# Nanobody mutations against a Streptomyces LuxR family regulator

Target, a putative LuxR family transcriptional regulator from Streptomyces: MGALTDTEHIVAGHVASGHSNPEIAARMYISRRTVGSHVSNILQKLGMTSRVELAAEVIRRRGLDEPPPPD

Starting nanobody, numbered sequentially along the chain: ELQLVESGGGLVQAGGSLTVSCAASGRDFSIPTMAWSRQAPGKERELVAGIDRDGNTVYADTVKGRFTISRDNAKNTLYLQMNSLKPEDTAMYYCAAVALSPRNPYRPEVYWGQGTQVTVSG

Here is the predicted structure of the unmutated complex.
């Protein structure tokens, strides 16, 4: 699933950080409707059904690639 | 700087219950998405549960129906209520939170706690 556009990657990062659609729209200087369309497209491309699944997947991938500091 | 401190781990018998907590601190941070992950000896870390700012939740299939994630936004504290514990739940439980770097919006940063050990005997 490497089909995310550059804009979709940015929106996905905001979603993973827990920003709402209005907060994303304000930060990216785009409309809330456009943000909603991006979120829907991202979820569909990744095979996910919710924003919390997207955020959890970011955490899961970082946990596999960057183990916690057990030291 | 966001800091996460877990607590509440311990030894519990199979069938028992335990709640672990994660206190988040940091100047002027909104704690957006948080999660619990765990790592058992000899196994890779796995996501246990996640919760977003609005309270929507996700659970791993292995804990669904037994564990409940929640958060108290006023106290910036994340909880995991674990019921019907099994020896297979024995692991180090880690709190995680996601924040987006202002300089690199493509790369969310994940902050981890040091972990709290949960050991289920039986």
């Amino acid at each position: 699933m490497g089909a995310l556009t550059d804009t979709e990657h940015i929106v996905a990062g905001h979603v993973a950080s827990g920003h709402s659609n209005p907060e994303i729209a304000a930060r990216m200087y785009i409309s809330r409707r456009t943000v909603g369309s991006h979120v829907s497209n991202i979820l569909q491309k990744l095979g996910m059904t919710s924003r919390v699944e997207l955020a959890a997947e970011v955490i899961r991938r970082r946990g596999l690639d960057e183990p916690p500091p057990p030291d | 700087e966001l800091q996460l401190v877990e607590s509440g781990g311990g030894l519990v018998q199979a069938g028992g219950s335990l709640t672990v907590s994660c206190a988040a601190s940091g100047r002027d941070f909104s704690i957006p998405t948080m999660a619990w992950s765990r790592q058992a000896p000899g196994k890779e870390r796995e996501l246990v549960a996640g919760i977003d700012r609005d309270g929507n939740t996700v659970y791993a299939d292995t804990v669904k129906g037994r564990f409940t994630i929640s958060r108290d936004n006023a106290k910036n504290t994340l909880y995991l209520q674990m019921n019907s514990l099994k020896p297979e739940d024995t692991a180090m439980y880690y709190c995680a939170a996601v924040a987006l770097s202002p300089r690199n919006p493509y790369r969310p940063e994940v902050y981890w706690g040091q972990g709290t050990q949960v050991t289920v005997s039986g």

All structures and outcomes here were computed, and none was measured.

Step 1. V98A and P108V changed CDR3, where V98 lay against target A16 and I59, and P108 touched target V58 while hydrogen bonding through its backbone to R62. The pair was predicted to help binding and became the baseline. Those contacts persisted, V108 added target G13, and binder T33 gained hydrogen bonds to the target A16 backbone and packing against I59. Binder P32 and E44 lost packing. The smaller A98 may have let T33 settle closer, but neither mutation was tested alone.

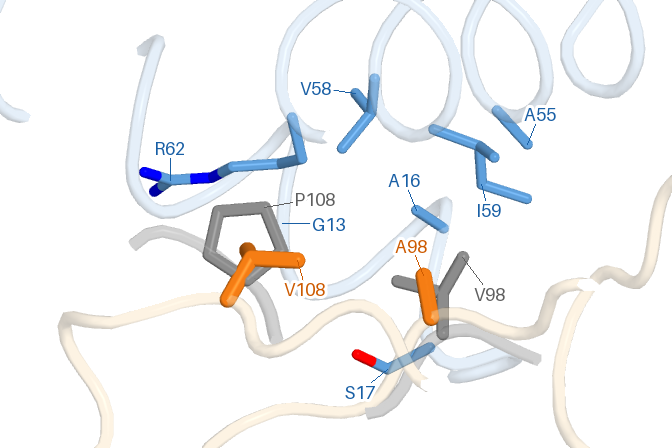
P108V and V98A near target G13, A16, V58, I59 and R62, with old side chains gray, new ones orange and target residues blue. Only one of the repeated predictions is pictured each time, with dashes for its possible hydrogen bonds; the text goes by what most predictions agree on, which may be fewer bonds.

Step 2. R53L in CDR2 accompanied the reversion A98V. R53 had formed a salt bridge with target E23 and both touched G18 and hydrogen bonded to its backbone, while A98 met target A16 and I59. With this pair, the modelled association seemed to deteriorate, and the baseline stayed. No reliable pose emerged to show which mutation was responsible.

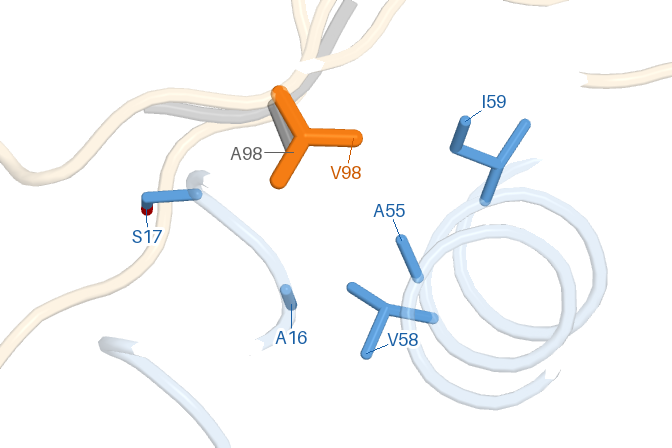
A98V near target A16, S17 and I59.

Step 3. R53L alone replaced the arginine that reached target G18 and E23. The variant looked like a worse binder than the baseline in the prediction and was dropped. Its placement was again uncertain, but leucine can offer neither a charge nor a side-chain hydrogen bond, which probably left it ill suited to this polar patch.

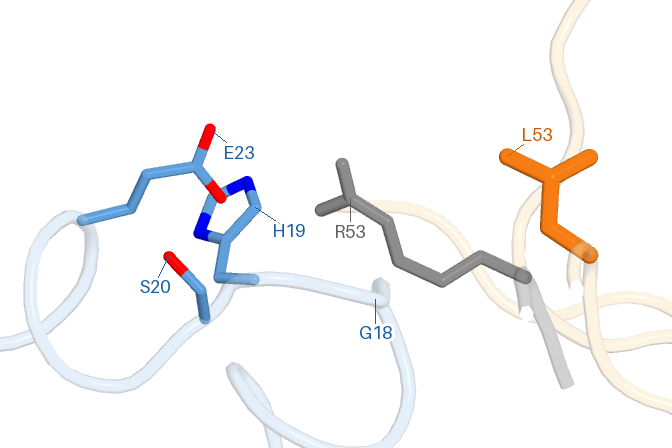
R53L near target G18, H19, S20 and E23.

Step 4. A99G removed a CDR3 methyl group at a position that only grazed target S17. Relative to the baseline, it was expected to bind about the same and was not kept. Glycine brushed S17 just as lightly, suggesting that the methyl contributed little.

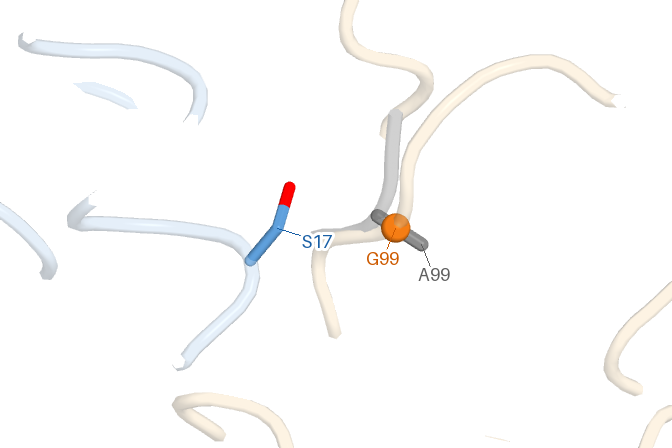
A99G beside target S17.

Step 5. G50Y put an aromatic ring on a CDR2 glycine in faint contact with target V52. The prediction placed it below the baseline, and G50 stayed. No dependable pose was found, so crowding by the tyrosine against the target helix carrying V52 was only a possible explanation.

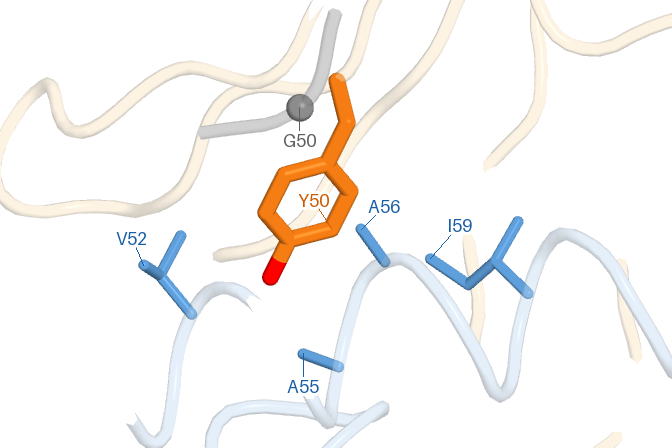
G50Y near target V52, A55, A56 and I59.

Step 6. N56D changed a CDR2 residue resting on target V52, and P105S a CDR3 residue skimming target I10 and H14. Together they neither helped nor hurt predicted binding and were left behind. D56 still met V52, S105 grazed only H14, and binder L100 lost target G13. Aspartate is close to asparagine in shape, which probably preserved the packing.

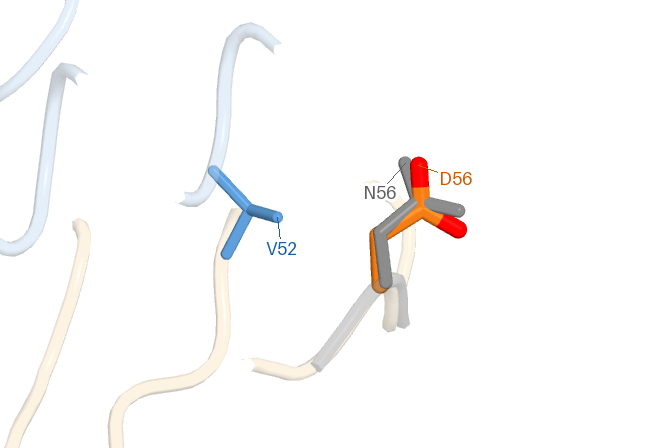
N56D beside target V52.

Step 7. P32N replaced a CDR1 proline that lay at the edge of contact with target A16 and S17. With this mutation, the modelled association seemed to improve, and it entered the baseline. N32 hydrogen bonded to the backbone of target S17, and binder framework residue L47 gained contact with target R60. The amide probably helped by satisfying an exposed backbone group at the end of the target helix.

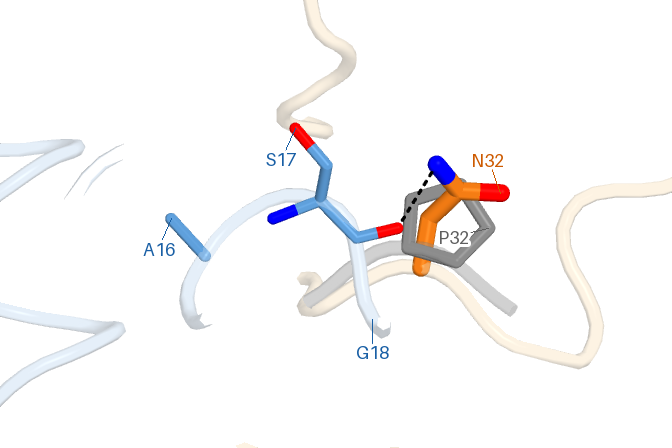
P32N near target A16, S17 and G18.

Step 8. L100I, Y106N and R107E changed CDR3 together. L100 had touched target G13, H14 and H19 and bonded through its backbone to S17, Y106 had rested on target I10, and R107 had no stable partner. The variant looked like a far better binder in the prediction and became the baseline. I100 traded G13 for packing against S17 and kept the backbone bond, N106 still met I10, and binder E44 regained target L64. The branched isoleucine may have fitted better, and E107 removed a positive charge that had sat near target R62 in the starting design. The gain could not be assigned to any one mutation.

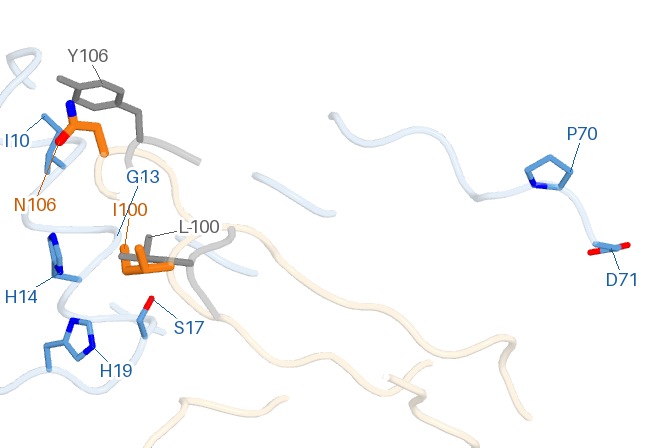
L100I and Y106N near target I10, G13, H14, S17 and H19.

Step 9. N104D added a negative charge at a CDR3 position with no lasting target contact. By the prediction, it probably bound the same as the baseline, and it was not adopted. D104 also found no partner. Binder I100 lost target H19, apparently at little cost.

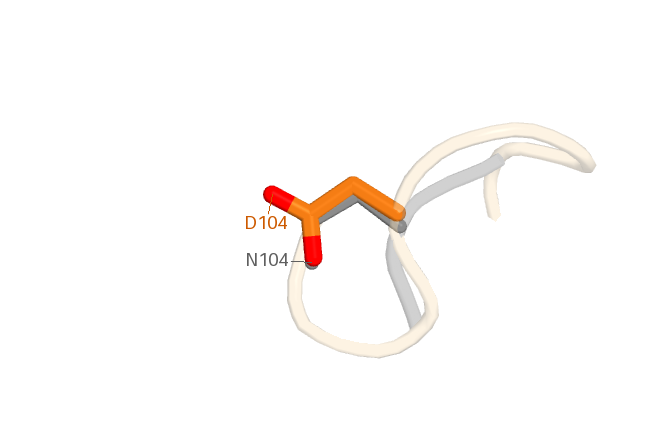
N104D, with no target residue close enough to be drawn.

Step 10. D52N in CDR2 was combined with I100P and N106Y. D52 had touched target V52, I100 target H14, S17 and H19, and N106 target I10. The calculation put the variant far below the baseline, and it was discarded. N52 kept V52, but P100 retained only packing against S17, without the backbone bond, and Y106 merely brushed target I10 and R27. Binder T33 and E44 also lost packing. Proline has no backbone NH to donate, making it a plausible contributor, though it was not isolated.

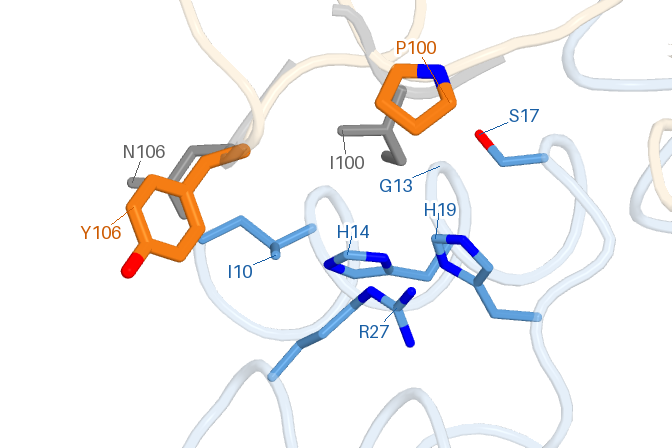
I100P and N106Y near target I10, H14, S17, H19 and R27.

Step 11. A99G and I100P changed adjacent residues: A99 grazed target S17, while I100 bonded to it and also touched H14 and H19. The pair was predicted to hurt binding and was rejected. P100 again lost the bond and the histidine contacts, and binder R53 lost packing against target G18, although binder N106 gained a hydrogen bond to target H14. Since A99G had been neutral on an earlier baseline, proline was the likelier cause.

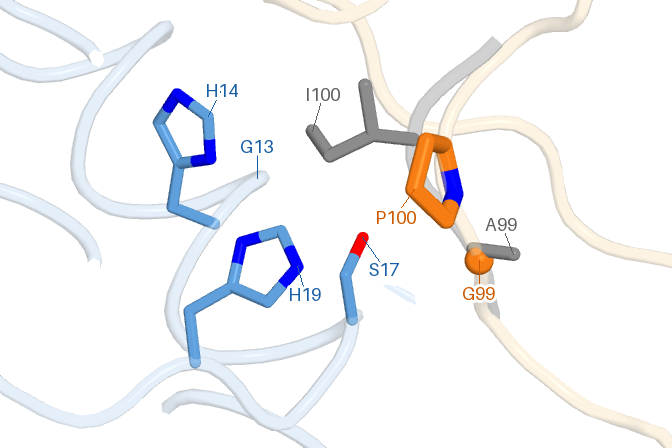
I100P and A99G near target G13, H14, S17 and H19.

Step 12. T33Y, I100H and N106W introduced aromatic rings. T33 in CDR1 had hydrogen bonded to the target A16 backbone and nestled among A16, A55 and I59. I100 had covered target H14, S17 and H19, and N106 had met I10. With these mutations, the modelled association seemed to deteriorate sharply, and none was kept. The complex could not be placed with confidence. Tyrosine may have overfilled the threonine's space, but the other rings could also have contributed.

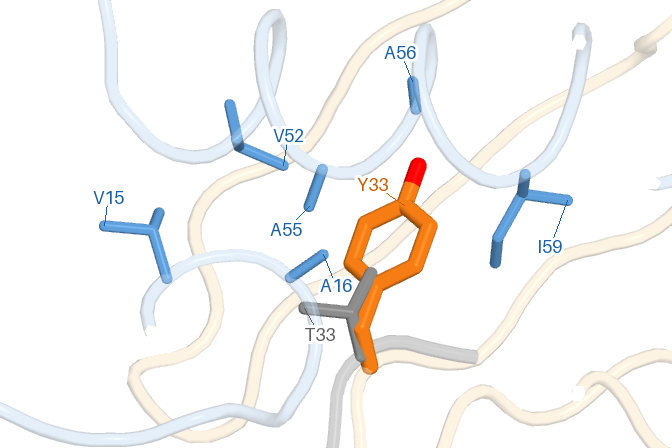
T33Y near target A16, V52, A55 and I59.

Step 13. N56Q lengthened the CDR2 amide lying against target V52. In the prediction it looked like neither a better nor a worse binder than the baseline, so N56 stayed. Q56 kept the contact, as aspartate had, suggesting a position tolerant of modest changes in length and charge.

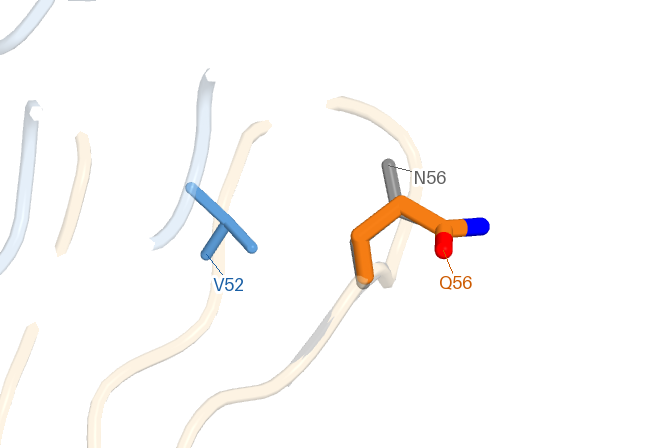
N56Q beside target V52.

Step 14. D52S shortened a side chain touching target V52, and P105V replaced a proline that skimmed target H14. Relative to the baseline, the pair was expected to bind worse and was set aside. S52 still met V52, and V105 gained a backbone hydrogen bond to H14, so the contacts did not explain the decline.

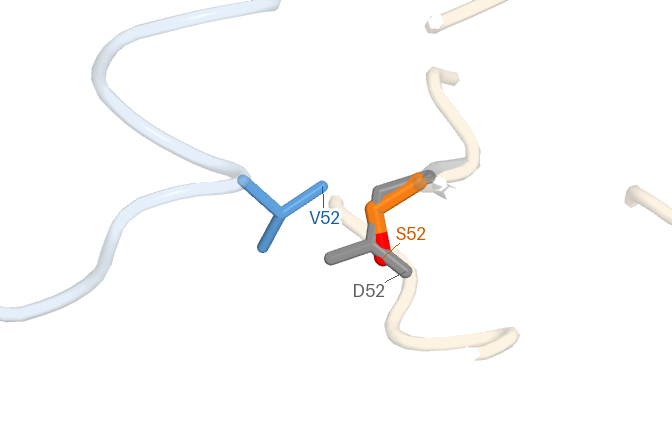
D52S beside target V52.

Step 15. A98V enlarged the residue against target A16 and I59, while R103T changed a CDR3 residue with no consistent target contact. The prediction placed the pair below the baseline, which stood. T103 remained unengaged. V98 added target S17, but binder T33 lost its backbone-to-backbone bond with target A16 and its packing against A16 and I59. This roughly reversed step 1, suggesting that valine held T33 away, although an effect of R103T was not excluded.

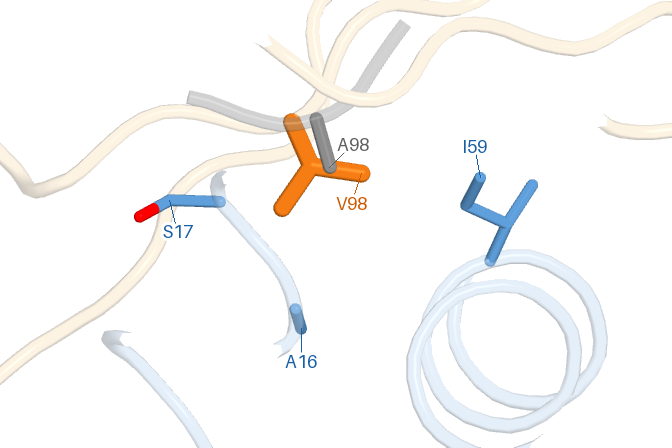
A98V near target A16, S17 and I59.

Step 16. R53N replaced the arginine engaging target G18 and E23, and E109T a CDR3 glutamate in marginal contact with target R62. The pair was predicted to hurt binding greatly and was dropped. Neither new residue held a target contact, and binder T33 loosened from target A16. As with R53L, losing the arginine's reach and charge probably mattered, though removing an acid near R62 may have added to the cost.

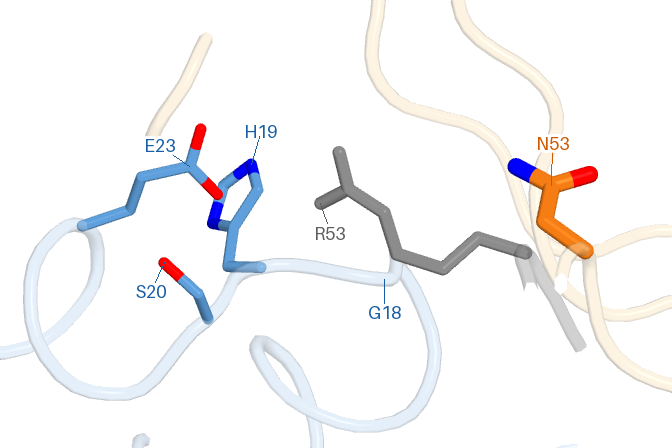
R53N near target G18, H19, S20 and E23.

Step 17. A99Q, I100R and N106L altered CDR3, where A99 grazed target S17, I100 lay across H14, S17 and H19, and N106 touched I10. With these mutations, the modelled association seemed to deteriorate markedly, and the baseline was retained. Q99 and L106 made only faint contacts. R100 hydrogen bonded to target H19, but lost the S17 bond and approached the positive target R27. Binder N32 and T33 also lost bonds to the target backbone. Charge repulsion and bulk at position 100 were plausible causes, though not separated from the other mutations.

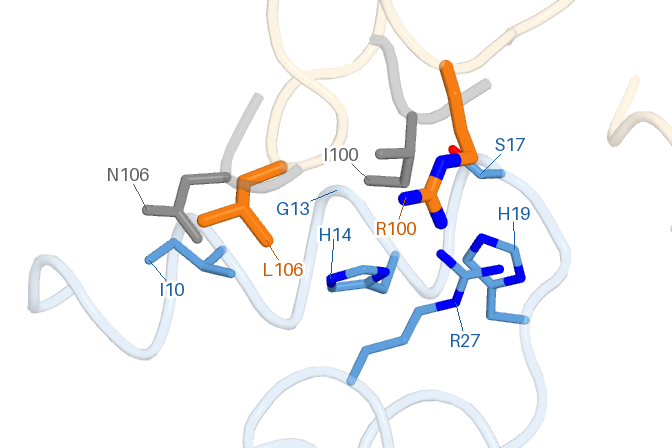
I100R and N106L near target I10, H14, S17, H19 and R27.

The best design was the baseline from step 8, carrying P32N, V98A, L100I, Y106N, R107E and P108V. It was predicted to bind far better than the start, with moderate confidence in its modelled interface.

Final sequence: ELQLVESGGGLVQAGGSLTVSCAASGRDFSINTMAWSRQAPGKERELVAGIDRDGNTVYADTVKGRFTISRDNAKNTLYLQMNSLKPEDTAMYYCAAAAISPRNPNEVEVYWGQGTQVTVSG

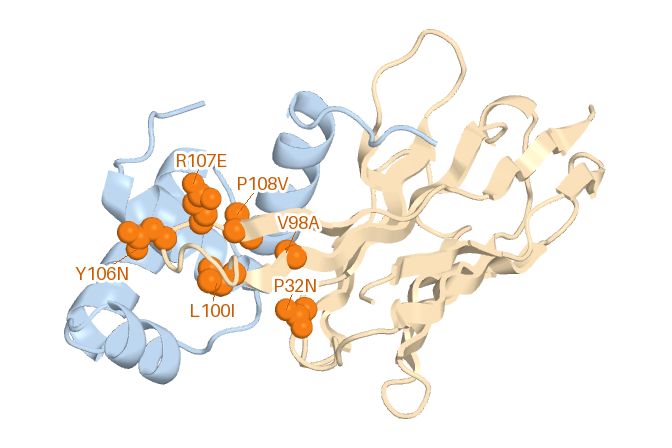
The final complex, with the target pale blue, the binder pale orange and side chains that differ from the start as orange spheres.

Against this target, the predictions favored a binder that hydrogen bonded along target A16, S17 and G18, where a helix gives way to a loop. That meant an amide at binder position 32, a compact threonine at 33, a long positive arginine at 53 reaching target E23, and an aliphatic residue at 100 with its backbone free to bond to target S17. They also favored compact nonpolar packing, with binder A98 against target A16 and I59 and binder V108 against target G13 and V58. The unvaried binder residues A35, L47, V110 and W112 covered the helix around target I59.

Binder positions 56, 99 and 104 tolerated conservative changes. The predictions disfavored replacing R53 or putting tyrosine at 50. On the weaker evidence of combined mutations, they also argued against replacing D52, adding bulk at 33 or 98, and placing proline, histidine or arginine at 100.